A minibinder against a cupin domain protein

The starting design was a 93-residue minibinder, modelled with its beta strands lying against a cupin domain-containing protein from a Deltaproteobacteria bacterium.

Target sequence: MISTFVWAQGLKTQPRRVSKALRKKRFSREVFMAAKVVKEEERSFEPVEWGRTKNLFGPKSGGAEFLKINITEYAVGSGHRLHKHPGQEEVIFILDGEGVTLTDKGDVPVGPGSCIFVPAGEDHATFNVLKDKPLKALIIKSPPDEAK

Starting binder sequence: MSDYKTVRRSFELNGFKVRIQILIILKVLVFIKVKYDDPEGRSVLLGQYVIGDGKVEFKPDPEWDPSITEEDIKEIVEKALEIALKVLEEVRR

Folding the sequences together gives this model.
């Protein structure tokens, strides 16, 4: 009698349905906010004119809304020629090797631990200055993609 | 060990004041930046030479001033390369 009455009345089902809806909504929001980790080796390099680059995070890789994060290797005898990013700031953090960065204000030698901040629209170039190893950098751009 | 030199030169041609920045890495010419003064005296990027793998290519800046003619550009960038090659010979001595 008691089990049939409680079950048949649906009172317990209504509280569970409301809890289900709240858990579903809460679960979706928690997933979007979770921190993510990627290791370099989980991403593949693709060739570019001056060496190779790989994407770690961006809008199409891990859902980063405001950042594009790459590893770039500048090949021996090569460099990323003079260019600019209208409306986009760039950070180049040197991980390994030695290079030179050319800006409107001059040329600066860079090595491991050097952090180059490039304001939006400023022309810059970075060249590998070693004969025997790549210049390796972490590249961060914000916003992540200009129209391309 | 790194061995690079940045060299700056200027010249006048066809009424344009031209400034160039030359990058030499390990006694190899790798880059030339070419700028000129517009009529208001503002420094404007004309473009760059990229040199590598036996190729020499001038890349114009896509935002260049339309008041400078293609003929003036050609003369300016040819002179810029001439100067850079002379600088390279001096560095290699």
């Amino acid at each position: 009698m008691i089990s049939t009455f409680v079950w048949a009345q649906g009172l317990k089902t209504q509280p569970r349905r409301v809890s289900k809806a709240l858990r579903k909504k809460r679960f979706s929001r928690e997933v979007f906010m979770a921190a993510k980790v990627v290791k370099e080796e989980e991403r593949s390099f693709e060739p570019v004119e001056w060496g190779r680059t790989k994407n770690l995070f961006g809008p199409k890789s891990g859902g980063a809304e405001f950042l594009k994060i790459n590893i770039t290797e500048y090949a021996v005898g090569s460099g990323h020629r003079l260019h600019k990013h209208p409306g986009q700031e760039e950070v180049i953090f040197i991980l390994d090797g030695e290079g030179v960065t050319l800006t409107d204000k001059g040329d600066v030698p860079v090595g491991p631990g050097s952090c180059i901040f490039v304001p939006a629209g400023e022309d810059h170039a970075t060249f590998n200055v070693l004969k025997d190893k790549p210049l390796k950098a972490l590249i961060i751009k914000s916003p992540p993609d200009e129209a391309k | 060990m790194s061995d690079y030199k940045t060299v700056r030169r200027s010249f006048e041609l066809n009424g344009f004041k031209v400034r160039i920045q030359i990058l030499i890495i390990l006694k190899v010419l790798v880059f030339i930046k070419v700028k000129y003064d517009d009529p208001e005296g503002r420094s404007v990027l004309l473009g760059q030479y990229v040199i590598g793998d036996g190729k020499v290519e001038f890349k114009p800046d896509p935002e260049w001033d339309p008041s400078i003619t293609e003929e003036d550009i050609k003369e300016i960038v040819e002179k810029a390369l001439e100067i850079a090659l002379k600088v390279l010979e001096e560095v290699r001595r």

In the middle of the interface, the binder's Tyr4, Leu23, Ile25, Val30 and Phe31 covered a hydrophobic patch formed by the target's Leu82, Val100, Leu102, Phe127 and Val129. Charged target residues surrounded it, among them Arg81, Lys84, Asp104, Asp107 and Lys131. All the structures and binding effects here were computed, and none was measured. Each variant was built on the best design up to that point, the working design, and compared with it.

The Q48L form of the binder was predicted to grip the target far less tightly. Gln48, on the binder's fourth strand, had rested against the target's Arg81 and Leu82 and hydrogen-bonded to the Leu82 backbone. A leucine side chain cannot make that bond, which may be why the variant found no reliable placement on the target. The starting design was kept.

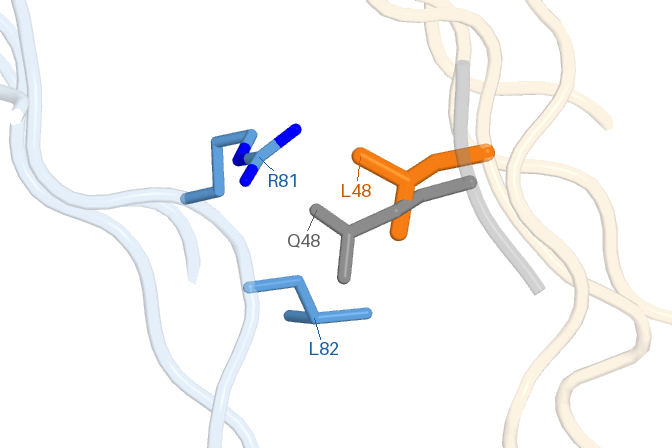
Q48L beside the target's Arg81 and Leu82, with the old side chain in gray, the new one in orange and target residues in blue, as in all the close-ups. Dashes in these pictures mark polar contacts in a single prediction; the text goes by what most predictions agree on, which may be fewer bonds.

With T6I and V30M, affinity was estimated to be higher than that of the working design. On the binder's first strand, Ile6 stayed against the target's Asp107 but gave up the threonine's hydrogen bond, and the binder's Gln21 now bonded to that aspartate. On the third strand, the longer Met30 kept contact with the target's Phe127 and also reached Ser78. The binder's Tyr4 lost touch with the target's Pro109. Either substitution could have supplied the gain, and both were carried forward.

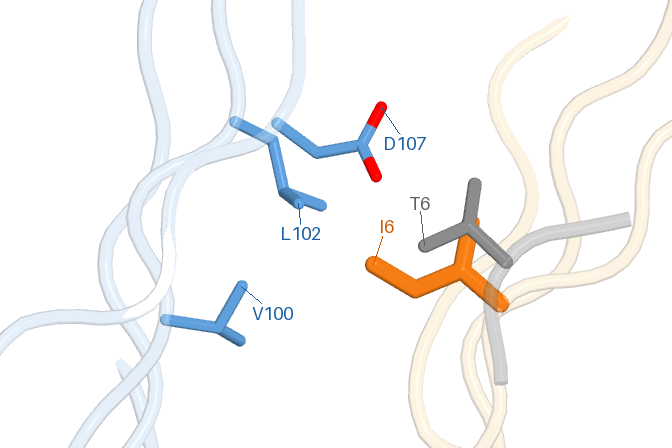
T6I with the target's Val100, Leu102 and Asp107.

Due to Y4M, I25N and F31Y together, the modelled interaction was severely undermined. All three original residues had lain on the target's hydrophobic patch: Tyr4 on Val100 and Val129, Ile25 on Phe127 and Val129, and Phe31 on Leu82, Leu102 and Phe127. Bringing an amide and a hydroxyl onto this surface was plausibly costly, but with no dependable complex to inspect, the cause remained open. The variant was set aside.

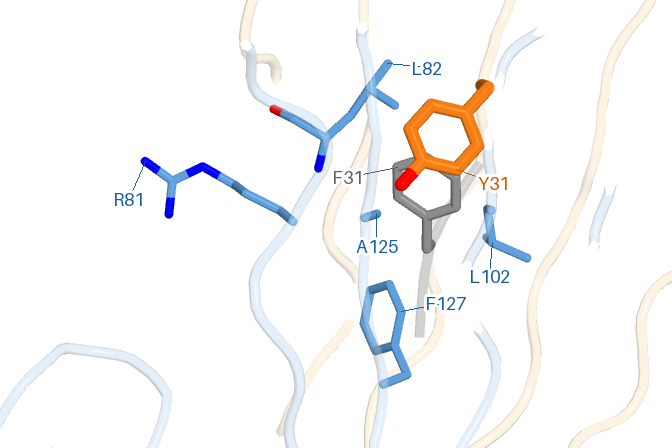
F31Y, laid onto the earlier design's pose, with the target's Arg81, Leu82, Leu102, Ala125 and Phe127.

The binder carrying Q21H and L26W was predicted to grip about as tightly as the working design. On its second strand, His21 only grazed the target's Asp107, where glutamine had made a hydrogen bond. In the following loop, Trp26 kept the contact with the target's Lys131 and added a hydrogen bond to the Val129 backbone. A loss and a gain may have cancelled, and neither substitution was retained.

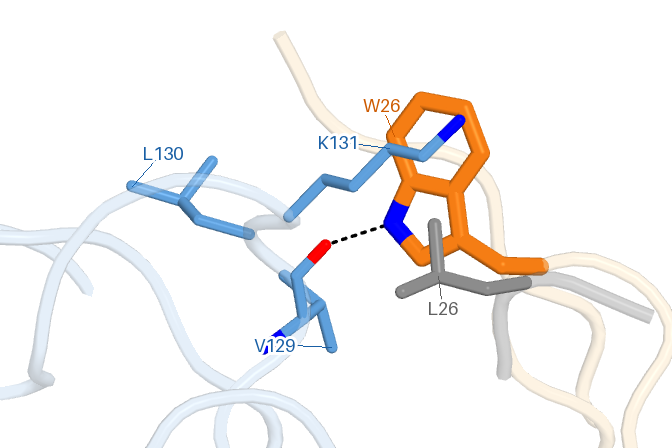
L26W with the target's Val129, Leu130 and Lys131.

The L26N variant's affinity was estimated to be higher than that of the working design. Asn26 lay against the target's Lys131 just as leucine had, so the contacts did not explain the improvement. A small polar residue may simply suit a loop next to a lysine. The substitution joined the working design.

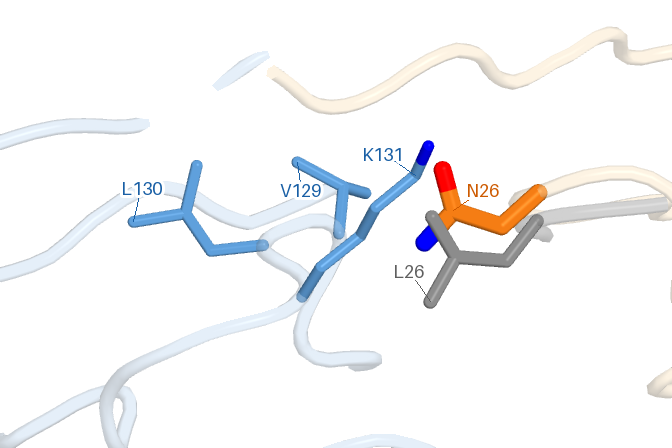
L26N with the target's Val129, Leu130 and Lys131.

With Y4A and R8Y, both on the binder's first strand, the computed interaction was weakened. Ala4 hardly reached the target's Val129 and no longer covered Val100. Tyr8 offered the target's Asp107 a hydrogen bond where arginine had formed a salt bridge, and the binder's Gln48 slipped off the target's Arg81. Reduced hydrophobic cover and the missing charge were both plausible causes, and the pair was dropped.

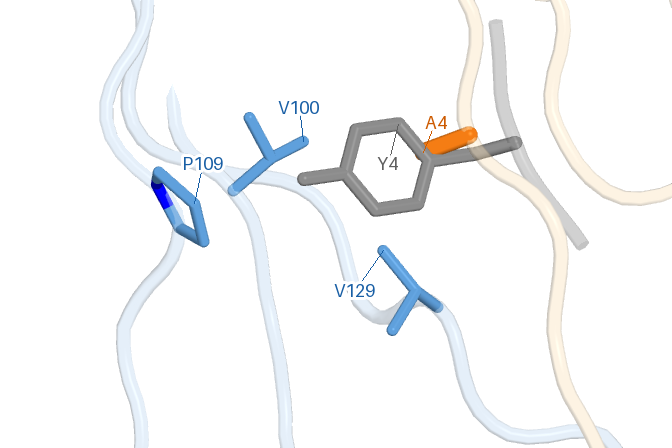
Y4A with the target's Val100, Pro109 and Val129.

The Y4F, I25G and F31D form was predicted to hold the target far less tightly, and no trustworthy binding arrangement emerged. Phe4 preserved an aromatic ring, but Gly25 removed the side chain that had covered the target's Phe127 and Val129, and Asp31 put a charge where a ring had met Leu82, Leu102 and Phe127. Those two seemed the likelier causes, though neither was tested alone. The working design stood.

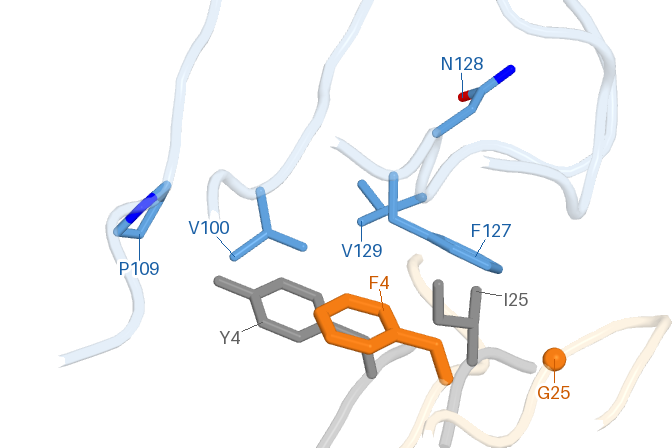
Y4F and I25G with the target's Val100, Pro109, Phe127, Asn128 and Val129.

For V50M, G52K and E63D, the estimated affinity rose above that of the working design. On the binder's fourth strand, Met50 kept valine's contact with the target's Arg81 and extended to Phe127. Lys52 hydrogen-bonded to the backbone of the target's Glu49, where glycine had made no lasting contact. In a binder loop, Asp63 preserved the salt bridge to the target's Lys84, while the binder's Lys59 settled against the target's Arg81. The wider reach probably helped, though the credit could not be divided, and all three were kept.

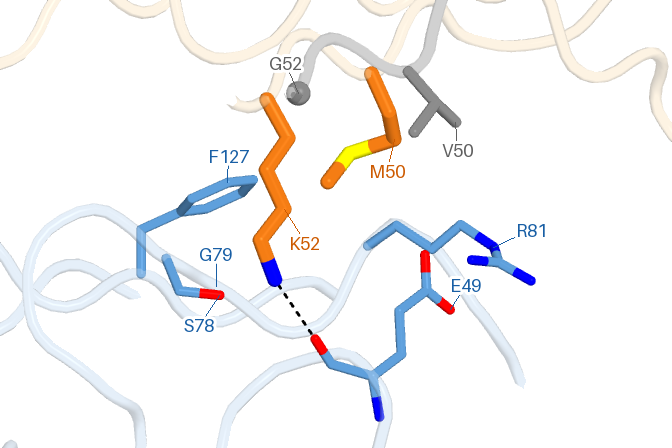
V50M and G52K with the target's Glu49, Ser78, Gly79, Arg81 and Phe127.

Due to F31I alone, the predicted interaction was badly undermined. The binder's Phe31 had spanned the target's Leu82, Leu102 and Phe127, whereas isoleucine touched only Phe127. A hydrophobic side chain was apparently not enough without the ring's breadth, and phenylalanine stayed.

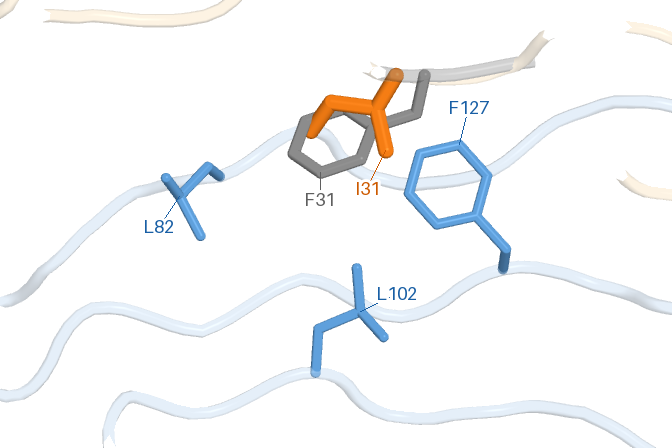
F31I with the target's Leu82, Leu102 and Phe127.

Q48L, now made in the current working design, was again predicted to loosen the grip greatly. Once more no convincing complex formed without the glutamine that had bonded to the backbone of the target's Leu82. The contacts gained elsewhere evidently could not compensate, and Gln48 was retained.

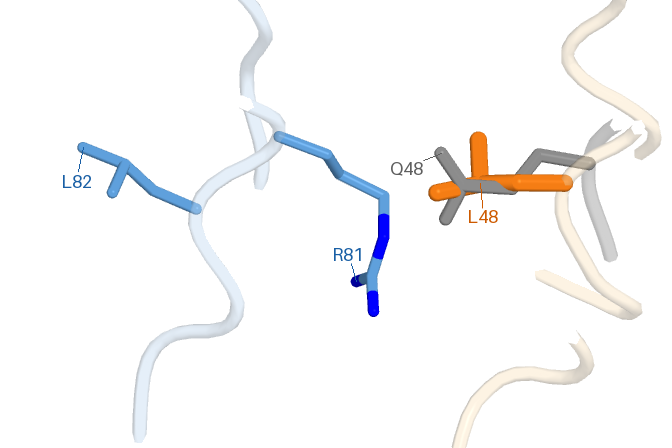
Q48L with the target's Arg81 and Leu82.

The affinity of the variant with Q21K and K59E was estimated to exceed that of the working design. Lys21 lay along the target's Asp107 and turned a hydrogen bond into a salt bridge. On the binder's fifth strand, Lys59 had held a positive charge close to the target's positive Arg81, and Glu59 replaced that repulsion with another salt bridge. The binder's Gln48 lost its contact with Arg81. Better charge matching was the likely reason for the gain, and both substitutions were adopted.

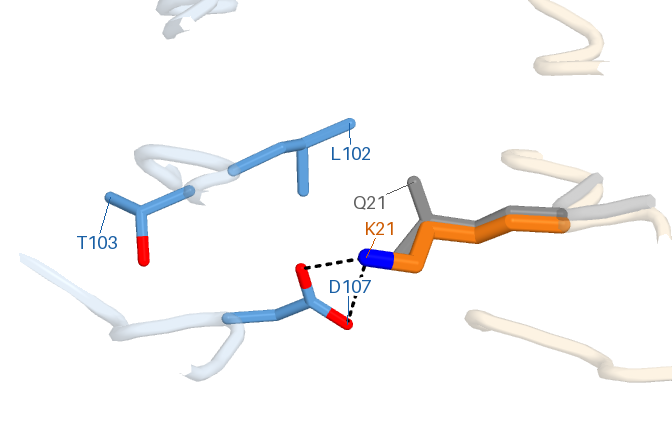
Q21K with the target's Leu102, Thr103 and Asp107.

With L23F and K52V, the modelled interaction was greatly undermined. On the binder's second strand, Phe23 added the target's Leu102 to its contacts with Val100 and Phe127, but Val52 lost the bond to the Glu49 backbone. The binder's Asn26 also lost a hydrogen bond it had by then acquired to the target's Val129 backbone. The binder's Gln48 regained the target's Arg81, while its Asp61 came near the target's like-charged Asp123. The larger ring may have shifted the fit, or the lost lysine may have mattered more. Neither change was kept.

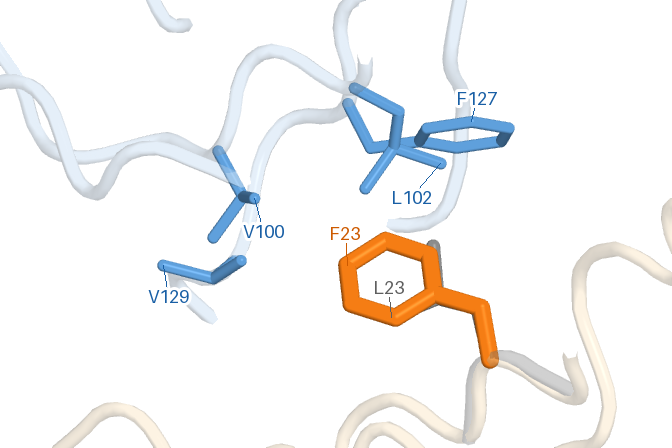
L23F, with the old binder laid onto the new pose, beside the target's Val100, Leu102, Phe127 and Val129.

The S2E, R8N and I25M form was predicted to grip less tightly. Glu2, near the binder's N-terminus, left the target's Val129, and Asn8 gave up the salt bridge to Asp107. Met25 kept the target's Phe127 but traded Val129 for Gly77 and Asn128. Elsewhere, the binder's Leu23, Asn26 and Met30 lost their respective contacts with Val100, Val129 and Ser78, and its Asp61 again approached Asp123. A new salt bridge from the binder's Lys35 to the target's Asp104 apparently did not offset all this, and the variant was discarded.

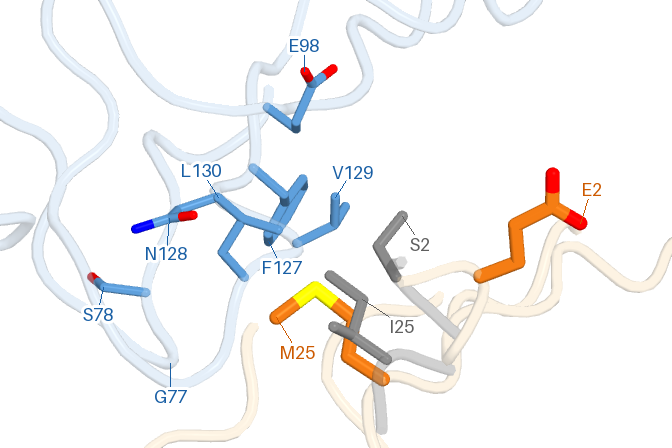
I25M and S2E with the target's Gly77, Ser78, Glu98, Phe127, Asn128, Val129 and Leu130.

The F31N variant's affinity was estimated to be lower than that of the working design. Like isoleucine, asparagine reached only the target's Phe127 and abandoned both leucines. The binder's Leu23 came off the target's Val100 and its Glu59 lay less closely on Arg81, although its Lys52 gained contact with Glu49. Lost coverage again seemed responsible, but the contacts did not explain why this penalty was milder than isoleucine's. Phe31 remained.

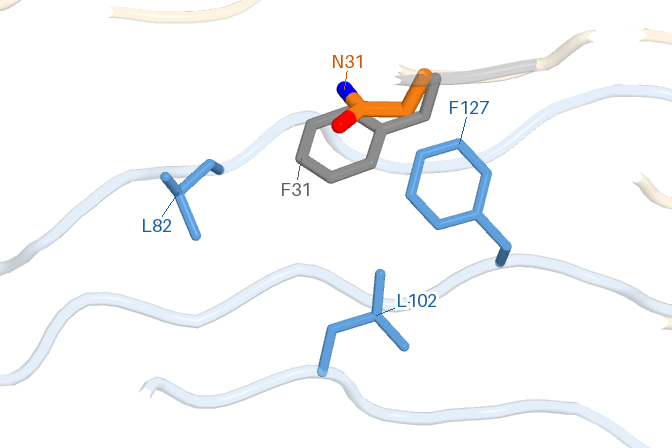
F31N with the target's Leu82, Leu102 and Phe127.

Due to K21R and L45Q, the predicted interaction was sharply undermined. Arg21 kept the salt bridge to the target's Asp107 and added a hydrogen bond to the Thr103 backbone. On the binder's fourth strand, Gln45 left the target's Leu82 and hydrogen-bonded to Asp123. The binder's Gln48 touched Arg81 again, and its Asp61 drew near Asp123. Uncovering Leu82 was a plausible cause, though the arginine could not be cleared, and both were left out.

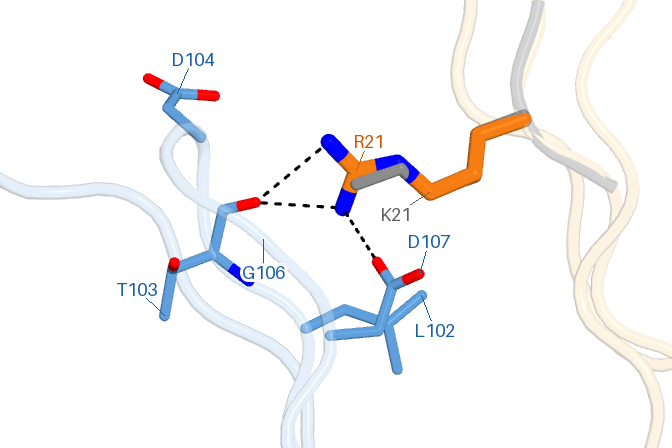
K21R with the target's Leu102, Thr103, Asp104, Gly106 and Asp107.

The best design overall therefore carried T6I, Q21K, L26N, V30M, V50M, G52K, K59E and E63D. It was predicted to bind far better than the start, with a confidently modelled interface, although the salt bridge from its Asp63 was no longer evident.

Final binder sequence: MSDYKIVRRSFELNGFKVRIKILIINKVLMFIKVKYDDPEGRSVLLGQYMIKDGKVEFEPDPDWDPSITEEDIKEIVEKALEIALKVLEEVRR

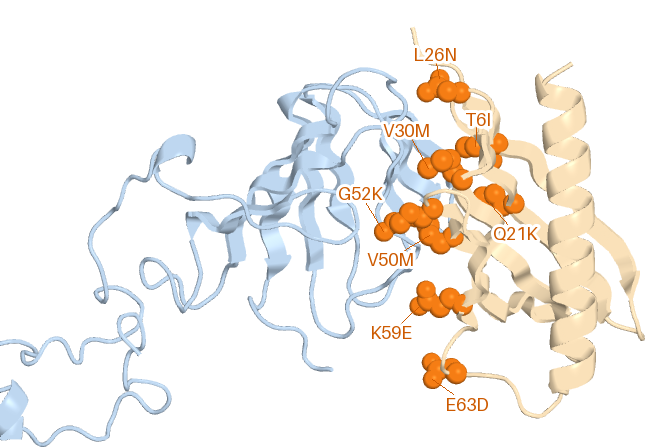
The final complex, with the target in pale blue, the binder in pale orange and the side chains that differ from the start as orange spheres.

For this target, the predictions favored two anchors, each supported by single substitutions: phenylalanine at binder position 31, spanning the target's Leu82, Leu102 and Phe127, and glutamine at 48, bonding to the Leu82 backbone. On the less direct evidence of combined substitutions, they favored keeping the binder's Tyr4, Leu23, Ile25 and Leu45 over the hydrophobic patch, with methionines at 30 and 50 reaching Phe127.

Around the rim, they favored complementary charges and polar groups: the binder's Arg8 and Lys21 toward the target's Asp107, Glu59 toward Arg81, Lys52 toward the Glu49 backbone, and Asn26 beside Val129 and Lys131. The things to avoid, by these predictions, were smaller or polar side chains over the hydrophobic patch, leucine at 48, and probably like charges facing the target's Arg81 or Asp123.